# Mutations in a minibinder against a bacterial Pleckstrin homology domain

The target is a bacterial Pleckstrin homology domain-containing protein from Apilactobacillus.

Target sequence: MKNDIKIIDNELIIKLGGFSRITKNNFTIPINNIDGVTIDKGIVLDSKGIKNPGINFNGLINGTFIKNGQKSFWNVSKNDVPIVIRLHNEKYDQLVLGIDNTEIVDEINNLV

Starting binder: DEDVAPFEFNFDPDYDEYVFIFRAKFFSDRQIRRAREDFEREARKLGDDFEGSFELNEDGELEITVRRRPQ

In silico complex, binder last:
Amino acid sequence: MKNDIKIIDNELIIKLGGFSRITKNNFTIPINNIDGVTIDKGIVLDSKGIKNPGINFNGLINGTFIKNGQKSFWNVSKNDVPIVIRLHNEKYDQLVLGIDNTEIVDEINNLV
Amino acid sequence: DEDVAPFEFNFDPDYDEYVFIFRAKFFSDRQIRRAREDFEREARKLGDDFEGSFELNEDGELEITVRRRPQ
């Protein structure tokens, strides 16, 4: 299961892998609403039974989380490279997504 | 169809709210029953400051929430 993220006509198009049938969560985000993207390998914890907050389904962390008024959407598995996409003027303040090709991170950051 | 827990819940009291929505048709009745039991056990650990909900909505979606109570 992997997320497909690409840039088309100044928009970031995100199609969630395999789980679109389960959750119906896809995103189209104007590049102007993106504040930046970082790779955060530490955001997914697994040592000694310590688990990331939320729901784990077959190694996938998925869900909407709110902390201090900040809304985040997660769709990441342990085998992916976790990235954090920071947003403004969107339903979510950030997206935490798993990817397998990190080239998209630089592509987005060059446009913002 | 095995009696395998479909979800593993981990609720951190530093978060004010969790919202999860799944299409129920992808899970057996046994899986949903097990998930409810697991959810209730984990949500209880948060104590009285939080309220939990595990409901099937009219669109056939399993809506799972944990929310800090208003004070």

All structures and effects on binding are computed predictions, untested in the laboratory.

## 1. Positions 10 and 15

The first variant changes N to E at position 10 and Y to E at position 15 of the binder, which starts without a reliable pose. It scores below the starting design, which remains the parent sequence, the best so far. Its placement is also uncertain, so contacts offer no explanation.

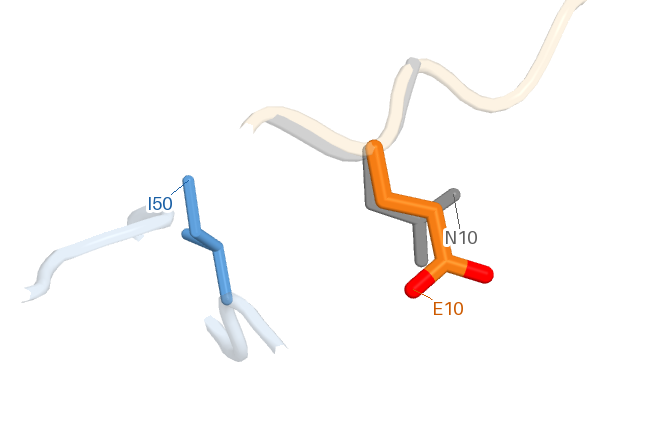
N to E at position 10 with target I50, the old binder overlaid on the new pose (old side chain gray, new orange, target residues blue). Each close-up shows one of several predicted models, with close polar atoms joined by dashes; a bond that most other predictions lack is treated as absent in the text.

## 2. Positions 22 and 25

The mutations are F to E at position 22 and K to Q at position 25, neither residue having dependable contacts. This variant scores far above the parent sequence and replaces it. The binder now docks convincingly, with E22 against target F19 and Q25 making no stable contact. E22 seems the likelier contributor, but neither mutation is tested alone.

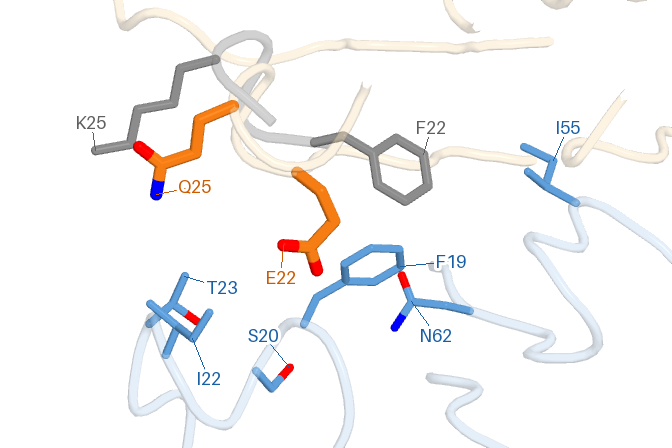
F to E at position 22 and K to Q at position 25, with target F19, S20, I22, T23, I55 and N62.

## 3. Positions 7 and 15

Binder F7 rests on target I55 and F57, and binder Y15 on target F65 and K67. Changing F to V at position 7 and Y to W at position 15 scores below the parent sequence. V7 keeps both partners and W15 adds target I66 and W74, but binder P6 loses target F57 as binder F20 gains it. The small valine may cover this hydrophobic patch less well.

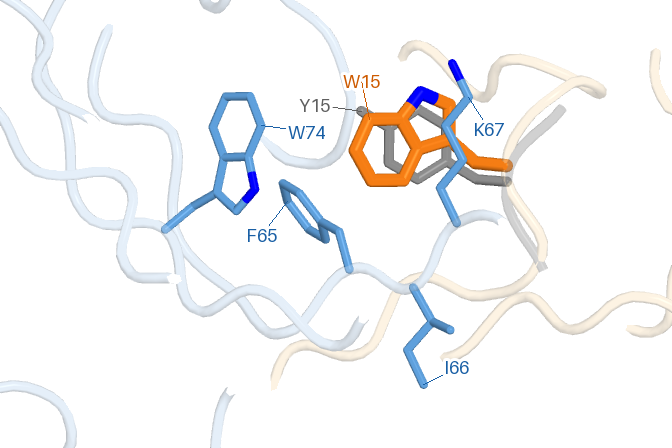
Y to W at position 15, with target F65, I66, K67 and W74.

## 4. Positions 16 and 27

This variant combines D to E at position 16 with F to Y at position 27. Binder D16 pairs backbones with target I66, packs against it and hydrogen-bonds to the target N68 backbone; binder F27 contacts target F19 and F57. The score falls far below that of the parent sequence. E16 adds target K67, whereas Y27 only grazes its partners, suggesting that a hydroxyl suits that nonpolar site poorly.

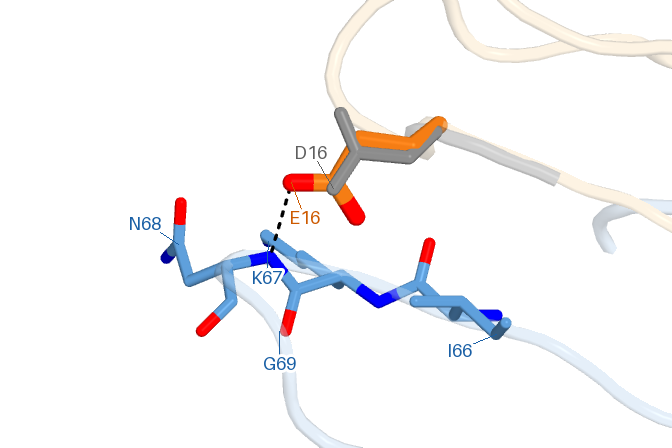
D to E at position 16, with target I66, K67, N68 and G69.

## 5. Positions 16 and 22

The changes are D to Y at position 16, beside target I66 and N68, and E to N at position 22, against target F19. The variant scores far below the parent sequence and has no reliable pose. Either lost carboxylate, or the bulk of tyrosine, could be responsible.

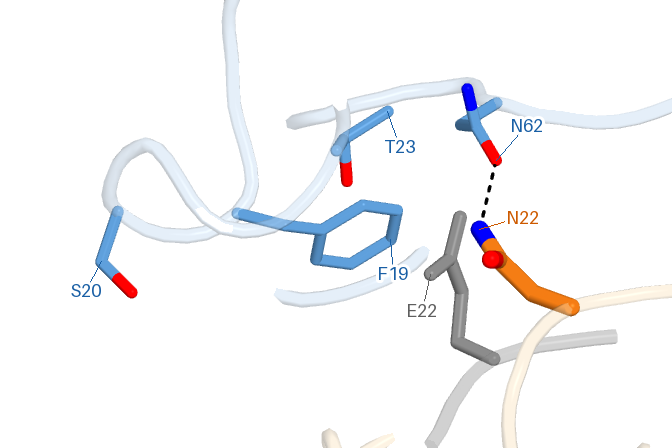
E to N at position 22, with target F19, S20, T23 and N62.

## 6. Positions 11 and 18

Binder F11 touches target I55, and binder Y18 lies over target G54 and F65. With F to L at position 11 and Y to R at position 18, the design scores far below the parent sequence. Docking becomes uncertain, plausibly because two rings leave a largely nonpolar surface and a charge arrives.

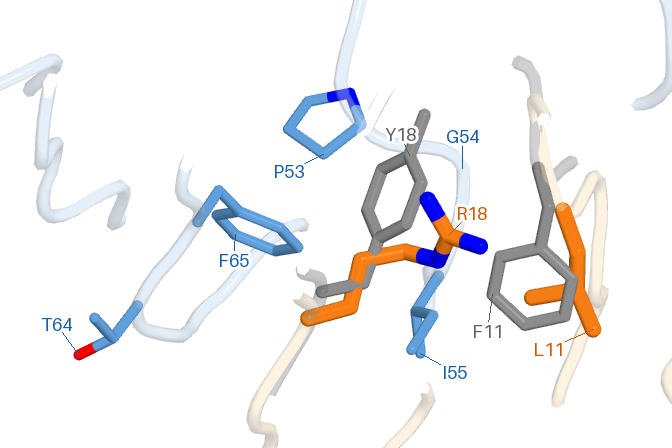
F to L at position 11 and Y to R at position 18, with target P53, G54, I55, T64 and F65.

## 7. Positions 9 and 16

Here F to M at position 9, which contacts target I55, accompanies D to E at position 16, beside target I66 and N68. The variant scores about level with the parent sequence, which is retained. M9 keeps its partner, E16 adds target K67 and G69, and binder Y15 and Y18 reach target P53. The mutations may be neutral or may offset each other.

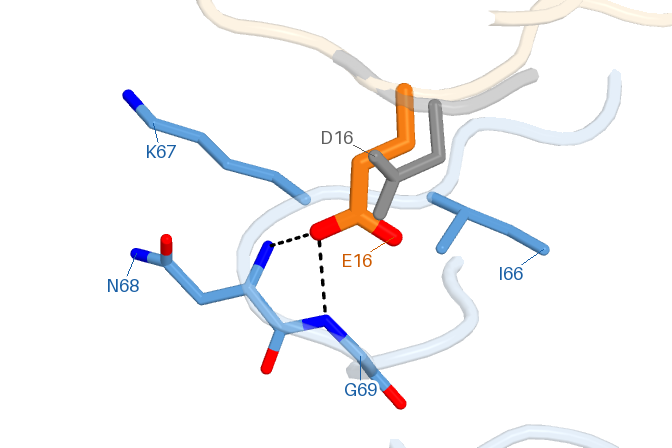
D to E at position 16, with target I66, K67, N68 and G69.

## 8. Positions 8 and 18

The mutations are E to Q at position 8, whose backbone pairs with target N56, and Y to H at position 18, which covers target G54 and F65. Together they score below the parent sequence. Both positions keep these contacts, but binder N10 loses a hydrogen bond to target D46. The smaller, more polar histidine may be a poorer cover.

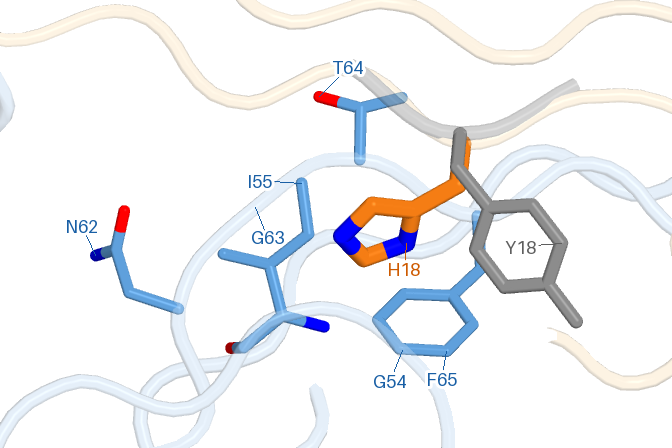
Y to H at position 18, with target G54, I55, N62, G63, T64 and F65.

## 9. Positions 16 and 23

This variant changes D to N at position 16, beside target I66 and N68, and R to Y at position 23, against target T23. It scores far below the parent sequence. N16 retains only its backbone pairing, Y23 shifts to target R21, and binder P6 loses target F57 and N58. A neutral amide may hold the target loop less well than a carboxylate, though Y23 could share the blame.

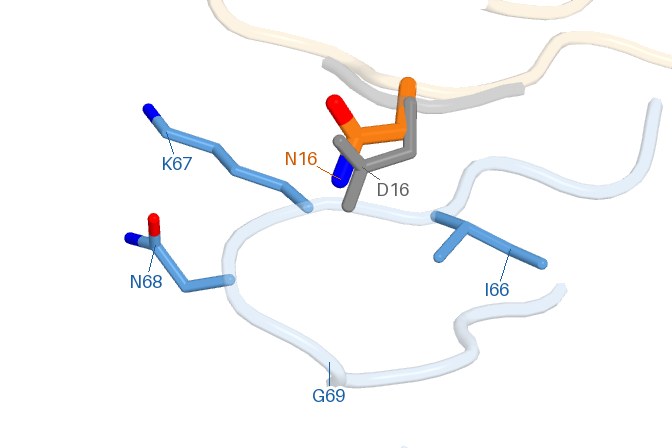
D to N at position 16, with target I66, K67, N68 and G69.

## 10. Position 16

The sole mutation is D to E at position 16, where aspartate contacts target I66 and N68. It scores above the parent sequence and is carried forward. E16 keeps the I66 contacts, packs against target K67 and hydrogen-bonds to the backbones of target K67, N68 and G69. The extra methylene probably lets the carboxylate reach further into this loop. By inference, Y27 caused the drop in variant 4, and M9 cancelled the gain in variant 7.

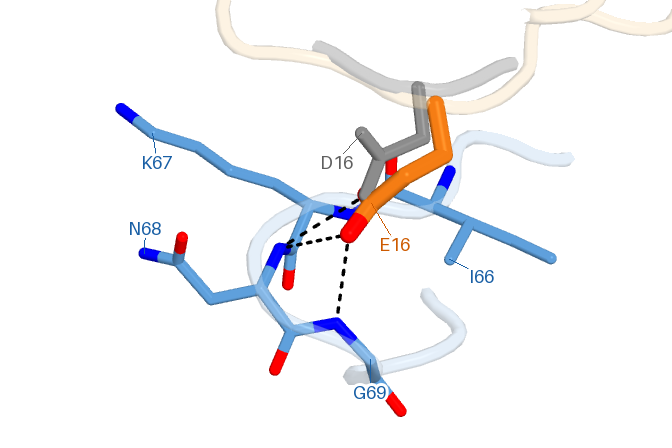
D to E at position 16, with target I66, K67, N68 and G69.

## 11. Positions 15 and 16

Binder Y15 rests on target F65 and K67, and binder E16 contacts target I66 through G69. Changing Y to E at position 15 and E to D at position 16 scores far below the parent sequence, leaving no dependable pose. Variant 2 docks with D16 and differs only at position 15, so replacing that ring with an acid is the likely cause of the lost pose.

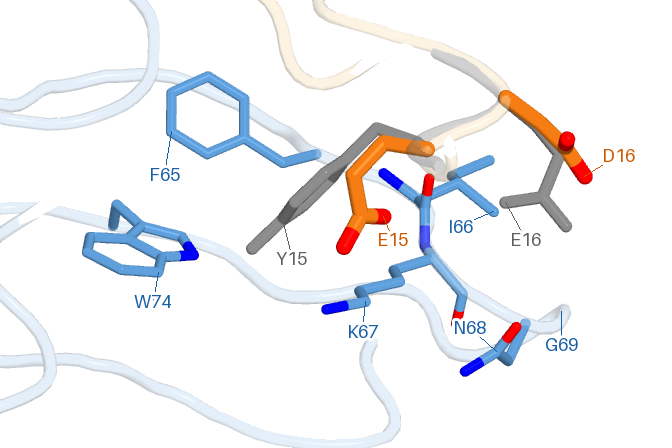
Y to E at position 15 and E to D at position 16, overlaid on the earlier pose, with target F65, I66, K67, N68, G69 and W74.

## 12. Positions 4 and 19

The changes are V to A at position 4, which has no stable target contact, and V to Y at position 19, whose backbone pairs with target T64. Scoring above the parent sequence, this variant takes its place. A4 remains unengaged, Y19 adds packing against target T64, and binder E22 gains target T23. The larger side chain plausibly helps, although its effect is not isolated.

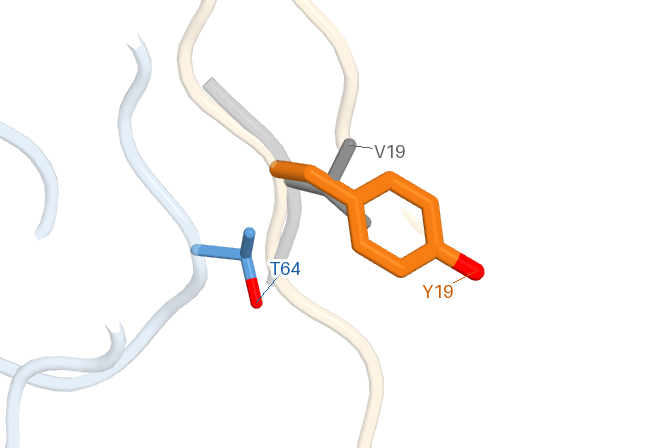
V to Y at position 19, with target T64.

## 13. Position 8

Binder E8 pairs backbones with target N56. The mutation E to K at position 8 scores about the same as the parent sequence and is not kept. The pairing persists, though binder D12 loses a hydrogen bond to the target S47 backbone. Charge probably matters little at a position that engages through its main chain.

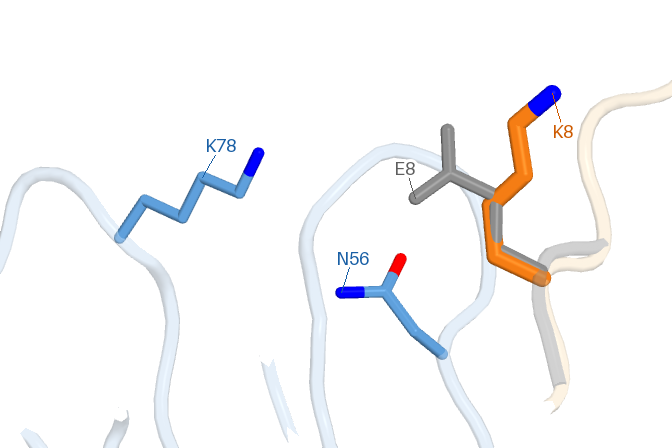
E to K at position 8, with target N56 and K78.

## 14. Positions 7 and 19

This variant changes F to W at position 7, against target I55 and F57, and Y to Q at position 19, against target T64. It scores below the parent sequence. W7 keeps its partners, but Q19 retains only backbone pairing. Binder I21 and E22 lose target K24 and T23, respectively, while binder Y18 and Q31 gain target P53 and F57. Either the lost tyrosine packing or the bulkier tryptophan may be at fault.

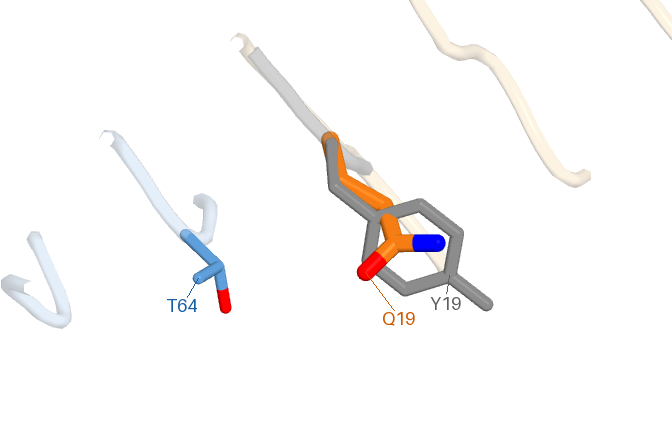
Y to Q at position 19, with target T64.

## 15. Positions 16 and 23

Binder E16 contacts target I66 through G69, and binder R23 touches target T23. With E to K at position 16 and R to Q at position 23, the score lands far below that of the parent sequence. No reliable pose remains. Lysine cannot accept hydrogen bonds through its side chain and may repel target K67, though Q23 could also contribute.

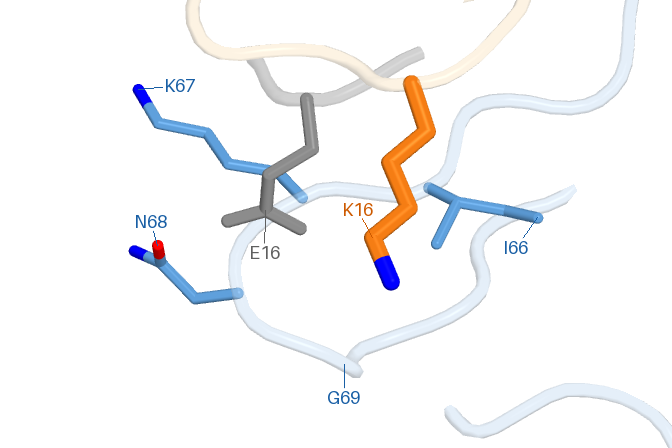
E to K at position 16, with target I66, K67, N68 and G69.

## 16. Position 10

The mutation is N to D at position 10. Binder N10 hydrogen-bonds to target D46 and the N52 backbone, packs against target K51 and pairs backbones with target G54. The variant scores far below the parent sequence. D10 keeps only the G54 pairing and picks up target P53, as does binder Y18; binder D12 loses target S47, and binder F20 loses target N62. Replacing a hydrogen-bond donor with an acid beside target D46 probably disrupts this network.

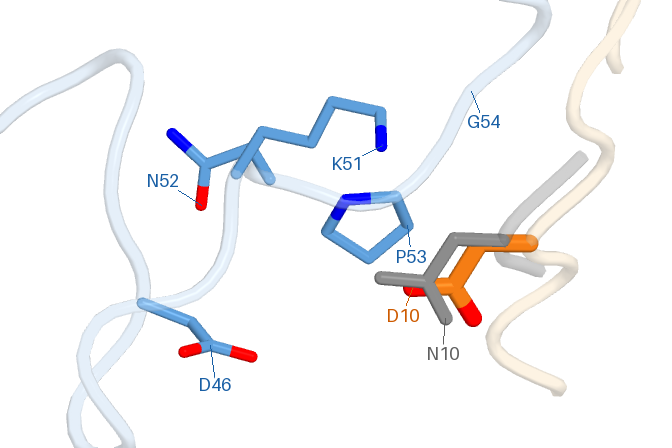
N to D at position 10, with target D46, K51, N52, P53 and G54.

## 17. Positions 16 and 19

The changes are E to D at position 16, which contacts target I66 through G69, and Y to V at position 19, which lies against target T64. The result scores below the parent sequence. Both residues keep only their backbone pairing, presumably because the shorter side chains have less reach.

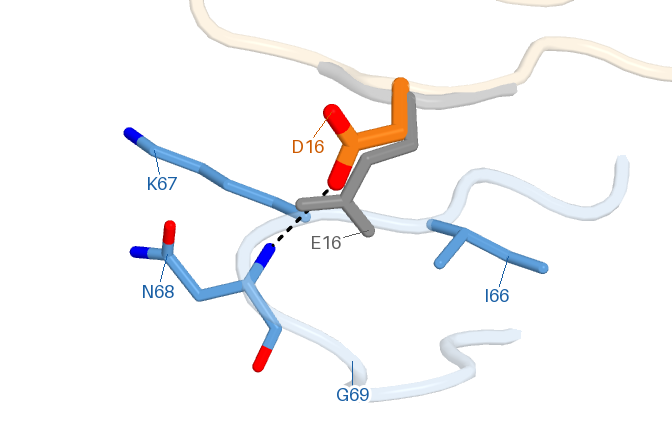
E to D at position 16, with target I66, K67, N68 and G69.

## The best design

Variant 12 is the best overall. It carries A4, E16, Y19, E22 and Q25, scores far above the starting design and has a confidently predicted interface.

Final binder: DEDAAPFEFNFDPDYEEYYFIERAQFFSDRQIRRAREDFEREARKLGDDFEGSFELNEDGELEITVRRRPQ

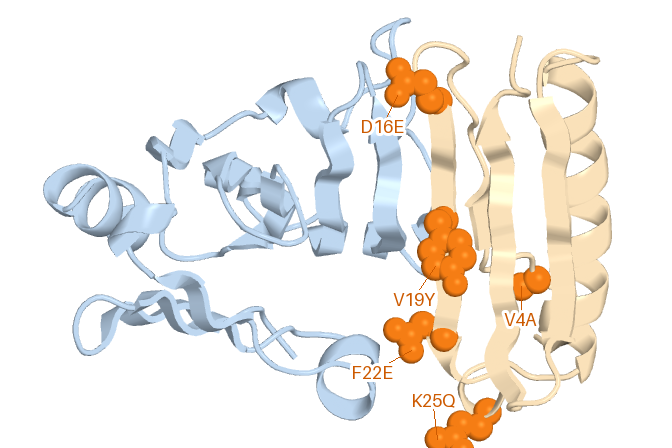
The final complex, with the target pale blue, the binder pale orange and side chains that differ from the start as orange spheres.

## What the predictions favor

The predictions favor two binder strands that pair backbones with the target, one along G54 to N58 and the other along T64 to I66. Binder phenylalanines 7, 9, 11, 20, 26 and 27 cover the nonpolar surface around target F19, I55 and F57. Tyrosines suit binder positions 15 and 18, over target F65, and position 19, over target T64. Most evidence for these rings comes from paired mutations.

Three polar binder positions stand out. Position 10 favors a neutral amide beside target D46. Position 16 favors glutamate, long enough to reach the target backbone at N68 and G69. Position 22 appears to favor glutamate too, which in the final model packs against target F19 and T23, hydrogen-bonds to S20 and T23, and forms a salt bridge with K24.

Binder position 8 tolerates charge reversal. The predictions disfavor acids at binder positions 10 and 15 and, less certainly, a hydroxyl at 27, smaller or charged replacements for Y18, and loss of the carboxylate at 16.